Target: a Rhodanese domain-containing protein from Sordariomycetes, possibly a single domain of it: MATIGSLERVSAASLSQILLGAKERAASGDPTIAIIDVRDDDYIGGHIKGSVNVPSRTLDAMLPTLVRQLQDKETVVFHCALSQQRGPAAALRYIREKEAVERAAAEKKEAAAGADGVDQEGGGGGGGGGGGDGKVQKVVVLDRGFVGWQEVYGTDERLTEGYRKELWEDGYQG

Starting antibody Fv, with heavy (H:) and light (L:) chains each numbered sequentially: VH: QVQLVQSGAEVAKPGTSVKLSCKASGYTSFDLPFQWVKQRPGQGLEWIGTILAGPRLAGYAQKFQGKATLTADKSSKTVYMHLSSLASEDSAVYYCAREAEDDYGGMGYWGQGTSVTVSS VL: DIVMTQSHLSMSTSLGDPVSITCKASQDIFGDVAWYQQKPGQSPRRLIYSAIKRSIGVPDRFTGSGAGTDFTFTISSVQAEDLAVYYCQQDYSAPWTFGGGTKLEIK

The predicted pose of the binder on its target:
């Protein structure tokens, strides 16, 4: 069972290398990483390039859609300003919603198989319905959030969009 | 300043659908969340859902799952709500609304409302 | 879902008198409350946000107070144009929810 304390974290340095490497590979295919920024009124002064802002106060209503839209991503990164409260909470809620969606899908496939009266005895190979996923999506938290990110990568236009250095010169006031 | 202009009144038969629109104009980012709110005659306000127009993400109150579908067209700065399988309880005024950029909290801008009347 | 309860469906007052409208949340929402005024045939208008902050262009006689679960909206001196239905609303967590509304009437 995932908990706040068991959530995996990624450093800004590691994430930057993943994003720069993905851009080189993306010339031939889709990005494999998604970054979800759950900042609310403090979503100012820039953001990680390619990230999507899903304000934390909207998140619970968005979770079913978000799980569905991100299902093909290998890694999903959550963060807020500091990644101490909203970011970790968002990651945990996403994991729990993903598990709930997977359970519901498995139950629906099992019910449909029973309703058809089709016996599963001959279907050792999964009978086309193999409901599970063989692929485990990695859900992580960006350590130190956008505050930590911008200290290193704020001025790097390959990695940060809309950066307003003047807002950060006196440090985070959140 | 920021204006939300909604489409005109609708009269529809039970079992049909309607698509309402809400066009944003003025000095605003279209990427901020848009909200939809229902008000039945003589009754209070109900939040239907939110759409983030940029990523095309929509979330709904459970009561409106399957009833309402929110979409957006960034090029025309317009958000839409599709209401399906109309019934008498869907007769209401529907508002679009959104946050004000400088006054964060609640819904600072409201459209004029669109009346939907479902009649046999 | 967070339930927002306005205990009075209507309140009677005299012009020039103060009036206070209360709203109770079913859980701690800190200060994430907005107050709306709705006159007949009009869209809601946000008067207060973040429990205590007045929207631009809203007269000084309108104030908000409270935190946690108990919130109050006050009109210090009721005027004729203040006769409306007033709604509280939490924007702490979706689904965003409104109180049932309180209609302000003249005695």
């Amino acid at each position: 069972m995932a908990t706040i304390g068991s959530l995996e974290r990624v450093s800004a340095a590691s994430l930057s290398q993943i994003l720069l490497g993905a851009k080189e590979r993306a010339a031939s295919g889709d990005p494999t990483i998604a970054i979800i920024d759950v900042r609310d009124d403090d979503y100012i002064g820039g953001h990680i390039k390619g990230s999507v802002n899903v304000p934390s106060r909207t998140l619970d209503a968005m979770l079913p859609t978000l799980v569905r839209q991100l299902q093909d991503k290998e890694t999903v990164v959550f963060h807020c300003a500091l990644s101490q409260q909203r970011g970790p909470a968002a990651a945990l809620r996403y994991i729990r919603e993903k598990e709930a969606v997977e359970r519901a899908a498995a139950e629906k496939k099992e019910a449909a198989a029973g309703a058809d009266g089709v016996d599963q005895e001959g279907g050792g190979g999964g009978g086309g319905g193999g409901g599970g996923d063989g692929k485990v999506q990695k859900v992580v938290v960006l350590d130190r959030g956008f505050v930590g990110w911008q200290e290193v990568y704020g001025t790097d236009e390959r990695l940060t969009e809309g950066y307003r250095k003047e807002l950060w010169e006196d440090g985070y006031q959140g | 300043q920021v204006q939300l202009v909604q489409s005109g009144a609708e009269v529809a038969k039970p079992g049909t659908s309607v698509k309402l629109s809400c066009k944003a104009s003025g000095y605003t980012s279209f990427d901020l969340p848009f909200q939809w709110v229902k008000q039945r005659p003589g009754q209070g306000l109900e939040w239907i859902g939110t759409i983030l127009a940029g990523p095309r993400l929509a979330g709904y109150a459970q009561k409106f799952q399957g009833k309402a579908t929110l979409t957006a067209d960034k090029s025309s700065k317009t958000v839409y709500m599709h209401l399906s399988s109309l019934a008498s309880e869907d007769s209401a005024v529907y508002y679009c609304a959104r946050e004000a950029e400088d006054d964060y909290g609640g819904m600072g801008y409201w459209g004029q409302g669109t009346s939907v009347t479902v009649s046999s | 879902d967070i339930v927002m309860t306005q205990s009075h469906l209507s309140m009677s007052t005299s012009l020039g008198d103060p009036v206070s409208i209360t709203c109770k949340a079913s859980q701690d929402i800190f200060g994430d409350v907005a107050w709306y005024q709705q006159k007949p045939g009009q869209s809601p208008r946000r008067l207060i946000y973040s429990a205590i902050k007045r929207s631009i262009g809203v007269p000084d006689r309108f104030t908000g107070s409270g935190a946690g679960t108990d919130f109050t909206f006050t009109i210090s001196s009721v005027q004729a144009e203040d006769l409306a239905v007033y709604y509280c609303q939490q924007d702490y967590s979706a689904p965003w929810t409104f109180g049932g509304g309180t209609k302000l009437e003249i005695k």

All structures here were modelled, and every statement about binding is a prediction drawn from them, not a measurement.

## Trial 1: L:A94→H

L:A94, in CDR-L3, lay against target T58 and shared a backbone hydrogen bond with target R57. There was reason to expect that L:A94→H made binding much weaker. The variant could not be placed reliably, perhaps because an imidazole ring needs more room than such a close backbone approach allows. The starting design remained the template.

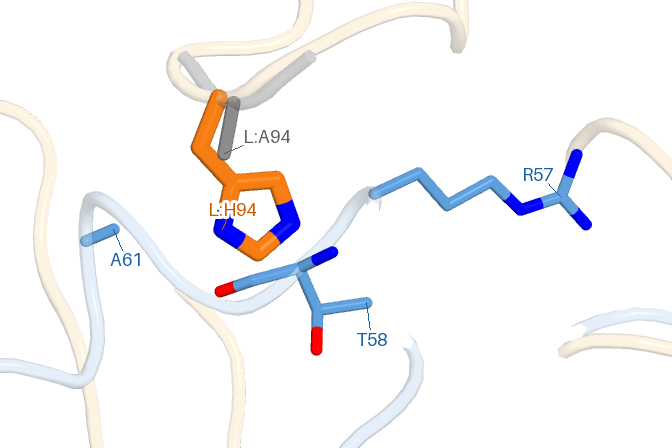
L:A94→H beside target R57, T58 and A61, with the old side chain gray, the new one orange and target residues blue. In every panel, a dashed line is a polar contact in that particular model; the description keeps to bonds found in a majority of the models.

## Trial 2: H:P55→E + H:A58→H + H:G59→W

In CDR-H2, H:P55 rested on target V52, the H:A58 backbone hydrogen-bonded to target T65, and H:G59 grazed target A61 and M62. Predicted affinity fell far below the template's, and the mutations were dropped. No dependable binding geometry emerged. A charge beside valine or added bulk against the target helix could each have been responsible.

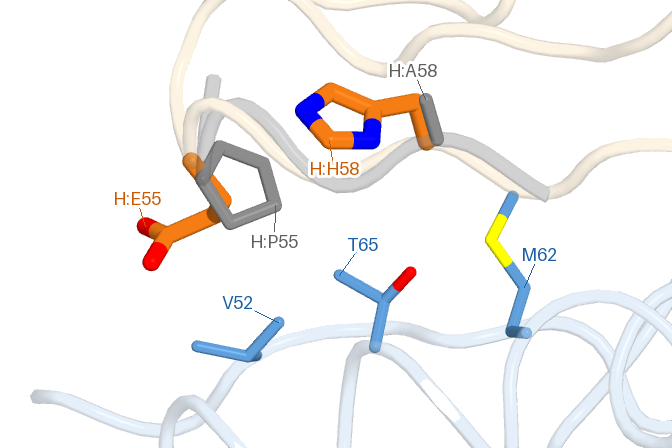
H:P55→E + H:A58→H near target V52, M62 and T65, with the variant laid onto the template's pose.

## Trial 3: H:T50→L

H:T50, in CDR-H2, touched target M62. After H:T50→L, the modelled interface was plausibly much more stable, and this variant became the template.

Leucine reached target T58 as well as M62. Its longer, nonpolar side chain probably filled the space beside the methionine better than threonine had. Elsewhere, H:P33 met target T58, H:E99 met R57 and the L:A94 backbone bonded to D60, while H:L57 left target L66 and Q69, and H:Y104 left D40.

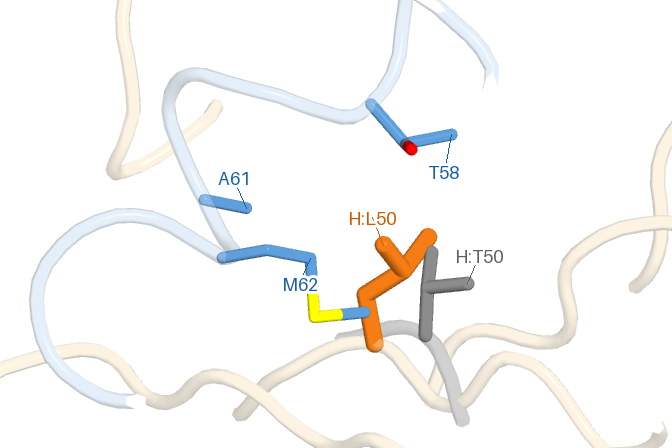
H:T50→L with target T58, A61 and M62.

## Trial 4: H:G59→L

H:G59 only brushed target A61, M62 and T65. When it came to H:G59→L, predicted binding got much worse, so glycine stayed. The model found no convincing arrangement for the complex. A glycine this near a helix may mark a spot too tight for a large side chain, which would also fit trial 2.

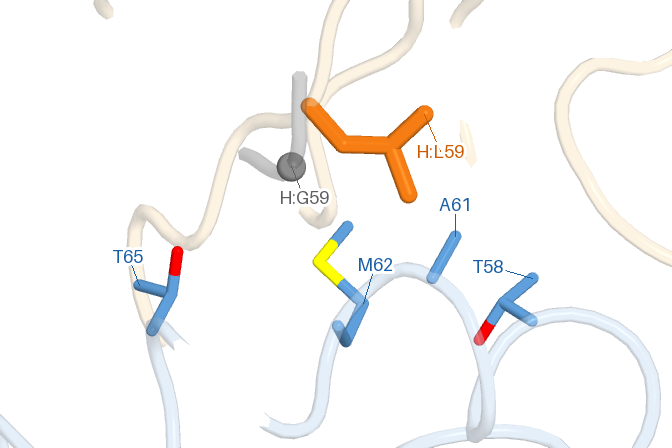
H:G59→L facing target T58, A61, M62 and T65.

## Trial 5: H:I51→Y + H:Y104→N

H:I51 made marginal contact with target M62, and H:Y104, in CDR-H3, lay against target D41 and R57. Together, the changes decreased the binder's predicted affinity and were not kept.

H:Y51 found no lasting partner. H:N104 touched and hydrogen-bonded to target R57 but no longer reached D41. Losing the broad aromatic surface may have mattered, though the tyrosine at H:51 could equally have disturbed CDR-H2.

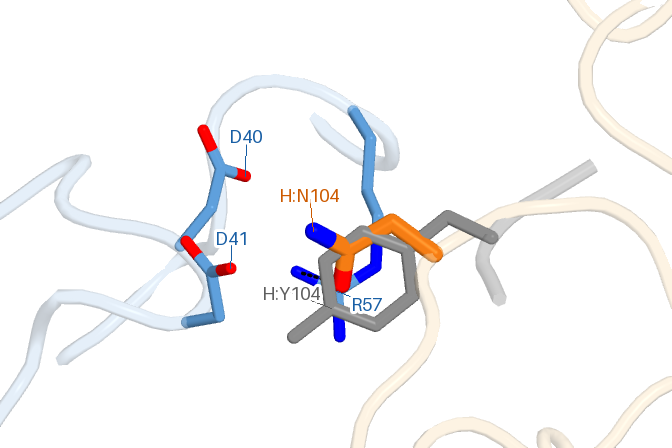
H:Y104→N with target D40, D41 and R57.

## Trial 6: H:P33→Y + H:L50→T + L:W96→F

H:P33, H:L50 and L:W96 all touched target T58, and H:L50 also met M62. Under this variant, interaction with the target was predicted to be strongly disfavoured, and the template stood.

H:Y33 hydrogen-bonded to the target N53 backbone and lay on P55 and M62, while L:F96 met target R57 and T58. However, H:T50 scarcely reached target M62, and H:L52 lost V54, P55 and M62. Undoing trial 3 was a likely cost, although the other mutations may have contributed.

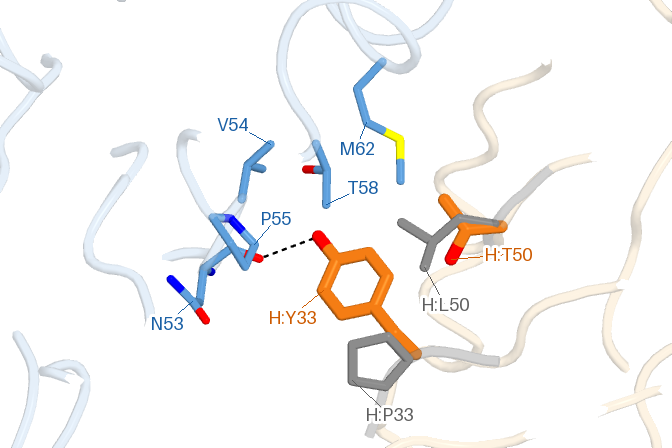
H:P33→Y + H:L50→T near target N53, V54, P55, T58 and M62, with the old binder laid onto the new pose.

## Trial 7: H:L32→E + H:P33→R + H:P55→R

In CDR-H1, H:L32 grazed target R57 and H:P33 touched target T58, while H:P55 in CDR-H2 sat on target V52. There was reason to expect much weaker binding from these mutations, and none was retained.

H:E32 made no stable contact. H:R33 lay on target P55, and H:R55 kept target V52 while bonding to the S51 backbone. Despite added contacts along the target helix, H:E99 lost its salt bridge to target R57. The new charges may have upset that pairing, or been poorly suited to the nonpolar surface nearby.

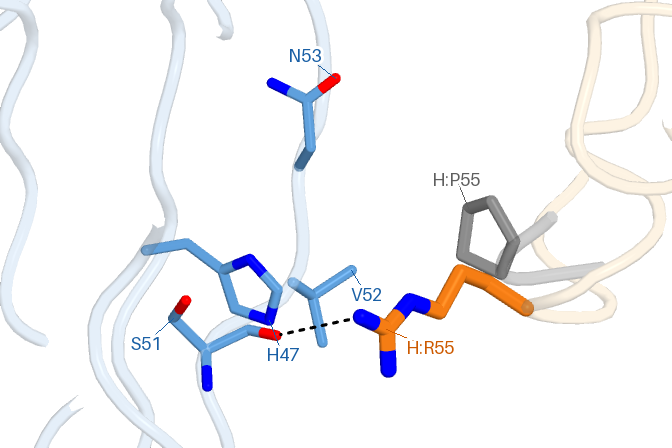
H:P55→R with target H47, S51, V52 and N53.

## Trial 8: H:L57→W + H:A58→P

H:L57 touched target M62, and the H:A58 backbone bonded to target T65. This variant's predicted affinity increased relative to the template, which it replaced.

H:W57 spread across target I36, V52, V54, T65, L66 and Q69, a largely nonpolar patch well suited to a broad indole ring. H:P58 kept the backbone bond and may have stiffened the loop. Target R57 lost H:E99 but regained a salt bridge with L:D91 and a backbone bond with L:A94. Tryptophan was the more visible contributor, but neither mutation was tested alone.

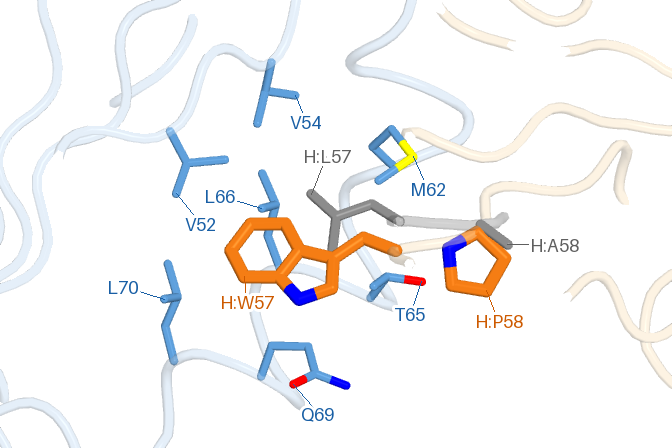
H:L57→W + H:A58→P against target V52, V54, M62, T65, L66, Q69 and L70.

## Trial 9: L:A94→H

In the new template, L:A94 again touched target T58 and paired with the R57 backbone. After L:A94→H, the modelled interface was plausibly far less stable, so alanine stayed.

Histidine touched target T58 and A61, but the backbone bond vanished, along with the salt bridge from L:D91 to target R57 and the contact of L:W96 with T58. The larger residue seemed to pry CDR-L3 away, offering an explanation for trial 1 too.

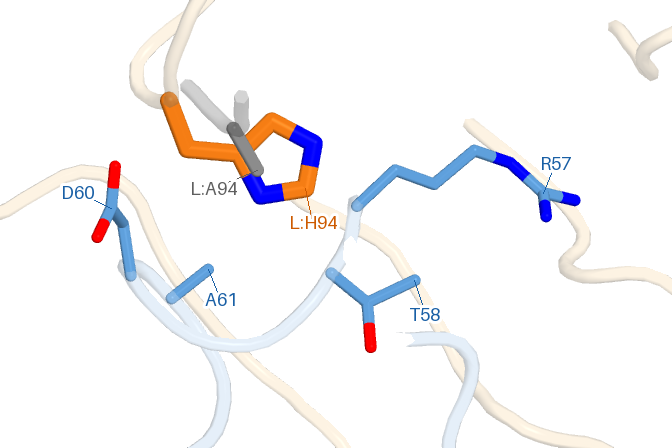
L:A94→H with target R57, T58, D60 and A61.

## Trial 10: H:W57→F + L:A94→R

H:W57 covered the patch around target V54 and L66, and L:A94 sat close against target R57 and T58. With these mutations, predicted binding got much worse, and both were discarded.

The complex had no trustworthy pose. Phenylalanine offers less surface than tryptophan, and arginine would bring bulk and a like charge next to target R57. The histidine results cast suspicion on L:R94 without clearing H:F57.

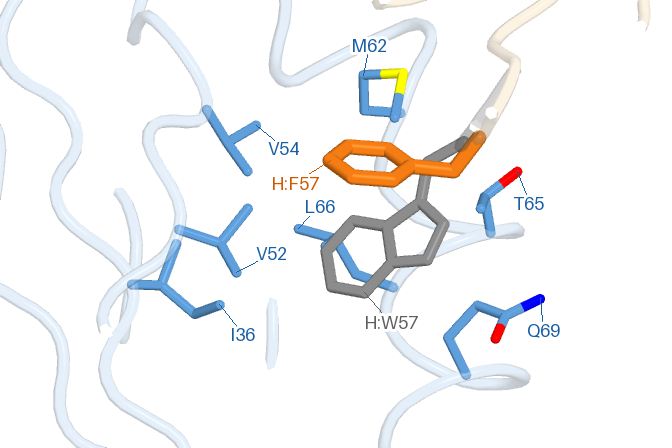
H:W57→F near target I36, V52, V54, M62, T65, L66 and Q69, with the variant laid onto the template's pose.

## Trial 11: H:Y104→F

H:Y104 lay against target D40, D41 and R57, and hydrogen-bonded to R57. The H:Y104→F change did not appreciably alter predicted affinity, and the template kept tyrosine.

Phenylalanine held on to target D40 and D41 but not R57. The hydroxyl therefore seemed dispensable. Together with trial 5, this hinted that the ring was the more useful part.

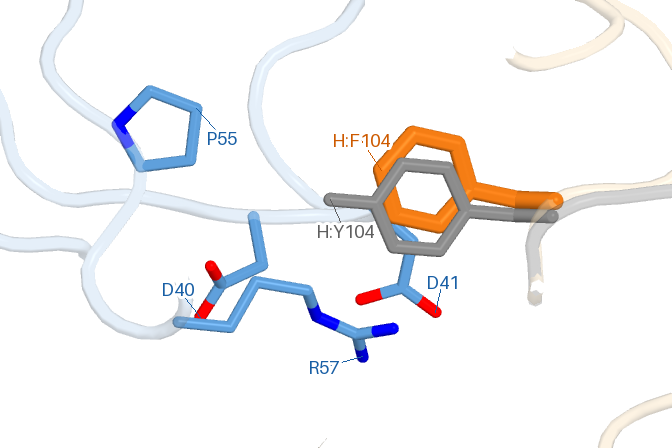
H:Y104→F with target D40, D41, P55 and R57.

## Trial 12: H:L50→H + L:W96→E

H:L50 touched target T58 and M62. L:W96 lay on target R57 and T58 and bonded to the R57 backbone. Under this variant, the predicted interaction was heavily disfavoured, leaving the template unchanged.

H:H50 kept the same neighbours, and L:E96 formed a salt bridge with target R57. However, L:D91 lost its own bridge to R57, L:S93 lost its bond to target D60, and H:W47 left target A61. The glutamate apparently only traded one ion pair for another, while both mutations put polar groups where nonpolar packing had been.

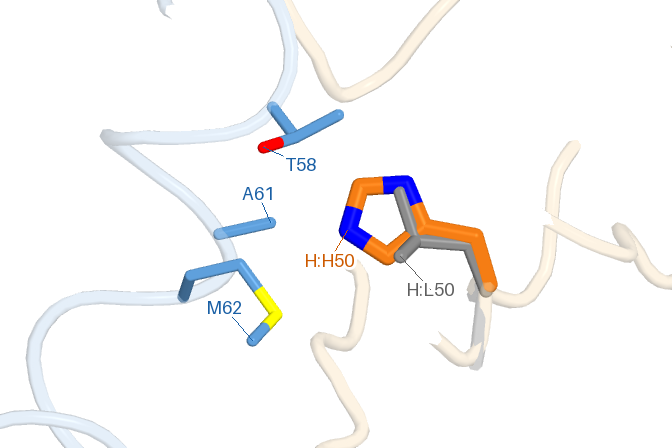
H:L50→H with target T58, A61 and M62.

## Trial 13: H:P58→D

H:P58 held target T65 through a backbone hydrogen bond. There was reason to expect that H:P58→D made binding weaker, so proline was retained. Aspartate kept the same bond, so the contacts did not explain the decline. A looser loop or the cost of partly burying a charge might have accounted for it.

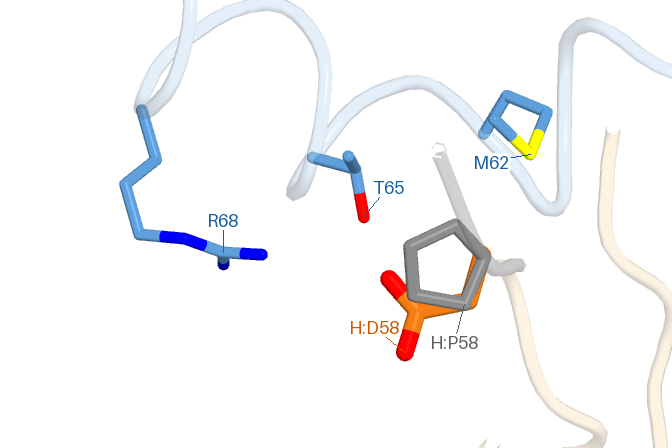
H:P58→D with target M62, T65 and R68.

## Trial 14: H:L50→T + H:A53→G + H:W57→L

H:L50 touched target T58 and M62, H:A53 had no regular partner, and H:W57 spanned the patch around target V54 and L66. Predicted affinity dropped sharply relative to the template, which was kept.

The binder's placement became uncertain. Reverting H:50 and H:57 presumably removed much of the nonpolar packing gained earlier, and the effect of the glycine could not be separated out.

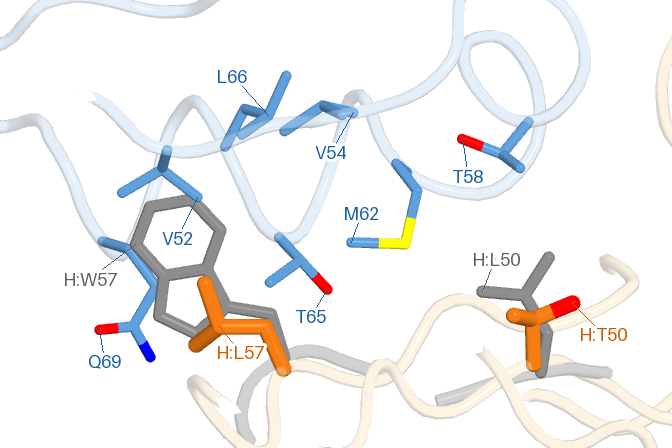
H:W57→L + H:L50→T near target V52, V54, T58, M62, T65, L66 and Q69, with the variant laid onto the template's pose.

## Trial 15: H:L52→F

H:L52, in CDR-H2, rested on target V54 and M62. After H:L52→F, the modelled interface was plausibly about as stable as before, and leucine stayed.

Phenylalanine kept target M62 and exchanged V54 for P55 and T58, while H:P55 slipped off target V52. The larger side chain seemed to redistribute the packing with no net benefit.

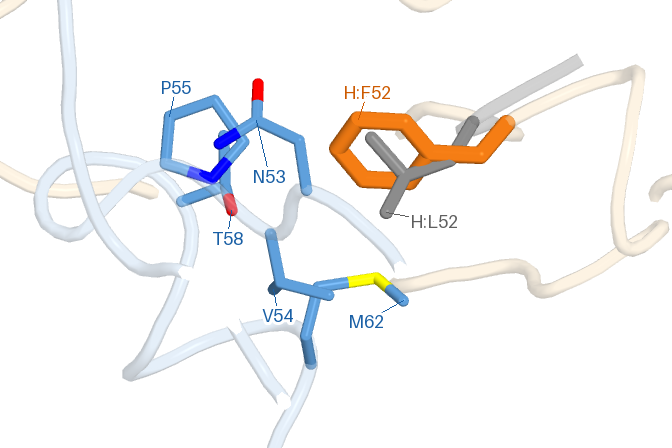
H:L52→F with target N53, V54, P55, T58 and M62.

## Trial 16: H:P33→Y + H:R56→N + L:S93→N

Neither H:P33 nor H:R56 had a persistent contact in this template, while L:S93 hydrogen-bonded to target D60. With these mutations, predicted binding got better, and all were carried forward.

H:Y33 bonded to the target N53 backbone and lay on P55. L:N93 preserved the bond to target D60, and H:N56 remained without a partner. H:L52 lost target V54 and M62, and H:P55 lost V52. Tyrosine was a plausible source of the gain, though it was not isolated. It had made similar contacts in trial 6, suggesting that the accompanying mutations caused that loss.

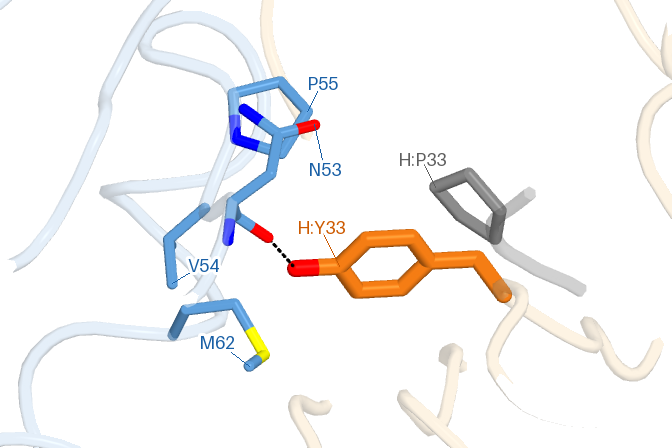
H:P33→Y with target N53, V54, P55 and M62.

## The resulting design

The best design carried H:P33→Y + H:T50→L + H:R56→N + H:L57→W + H:A58→P + L:S93→N. It had a confidently modelled interface and was predicted to bind far better than the starting antibody.

Its sequence: VH: QVQLVQSGAEVAKPGTSVKLSCKASGYTSFDLYFQWVKQRPGQGLEWIGLILAGPNWPGYAQKFQGKATLTADKSSKTVYMHLSSLASEDSAVYYCAREAEDDYGGMGYWGQGTSVTVSS VL: DIVMTQSHLSMSTSLGDPVSITCKASQDIFGDVAWYQQKPGQSPRRLIYSAIKRSIGVPDRFTGSGAGTDFTFTISSVQAEDLAVYYCQQDYNAPWTFGGGTKLEIK

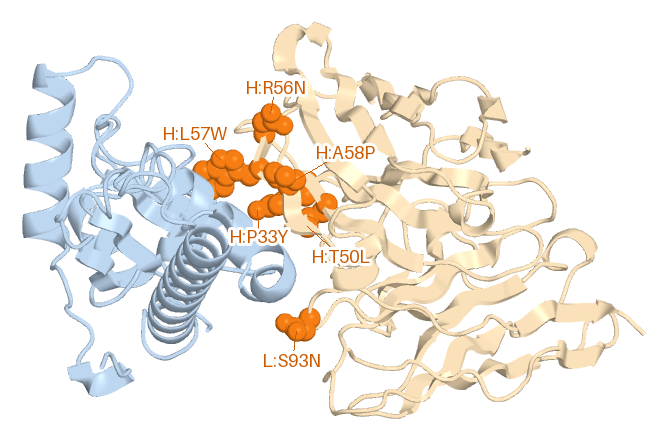
The whole final complex, with the target pale blue, the binder pale orange and side chains that differ from the start as orange spheres.

On the heavy chain, the predictions favoured nonpolar coverage of the target's helix and adjoining surface. Leucine at H:50, against target T58 and M62, had the clearest support. The best design also placed a broad tryptophan at H:57 over target I36, V52, V54, T65, L66, Q69 and L70, with proline at H:58 bonding to T65 and H:W47 resting on A61. At the edges, it used tyrosine at H:33 for target N53 and P55, and an aromatic ring at H:104 for D40 and D41, where phenylalanine served about as well as tyrosine.

On the light chain, the predictions favoured enclosing target R57 with acidic L:D32 and L:D91, aromatic L:W96 and a small L:A94 that permitted backbone pairing. A polar residue at L:93 bonded to target D60.

They disfavoured bulk at L:94 and H:59, aspartate at H:58 and, with less certainty, polar replacements at H:50 and L:96. New hydrogen bonds or salt bridges did not rescue variants that disturbed the existing hold on target R57.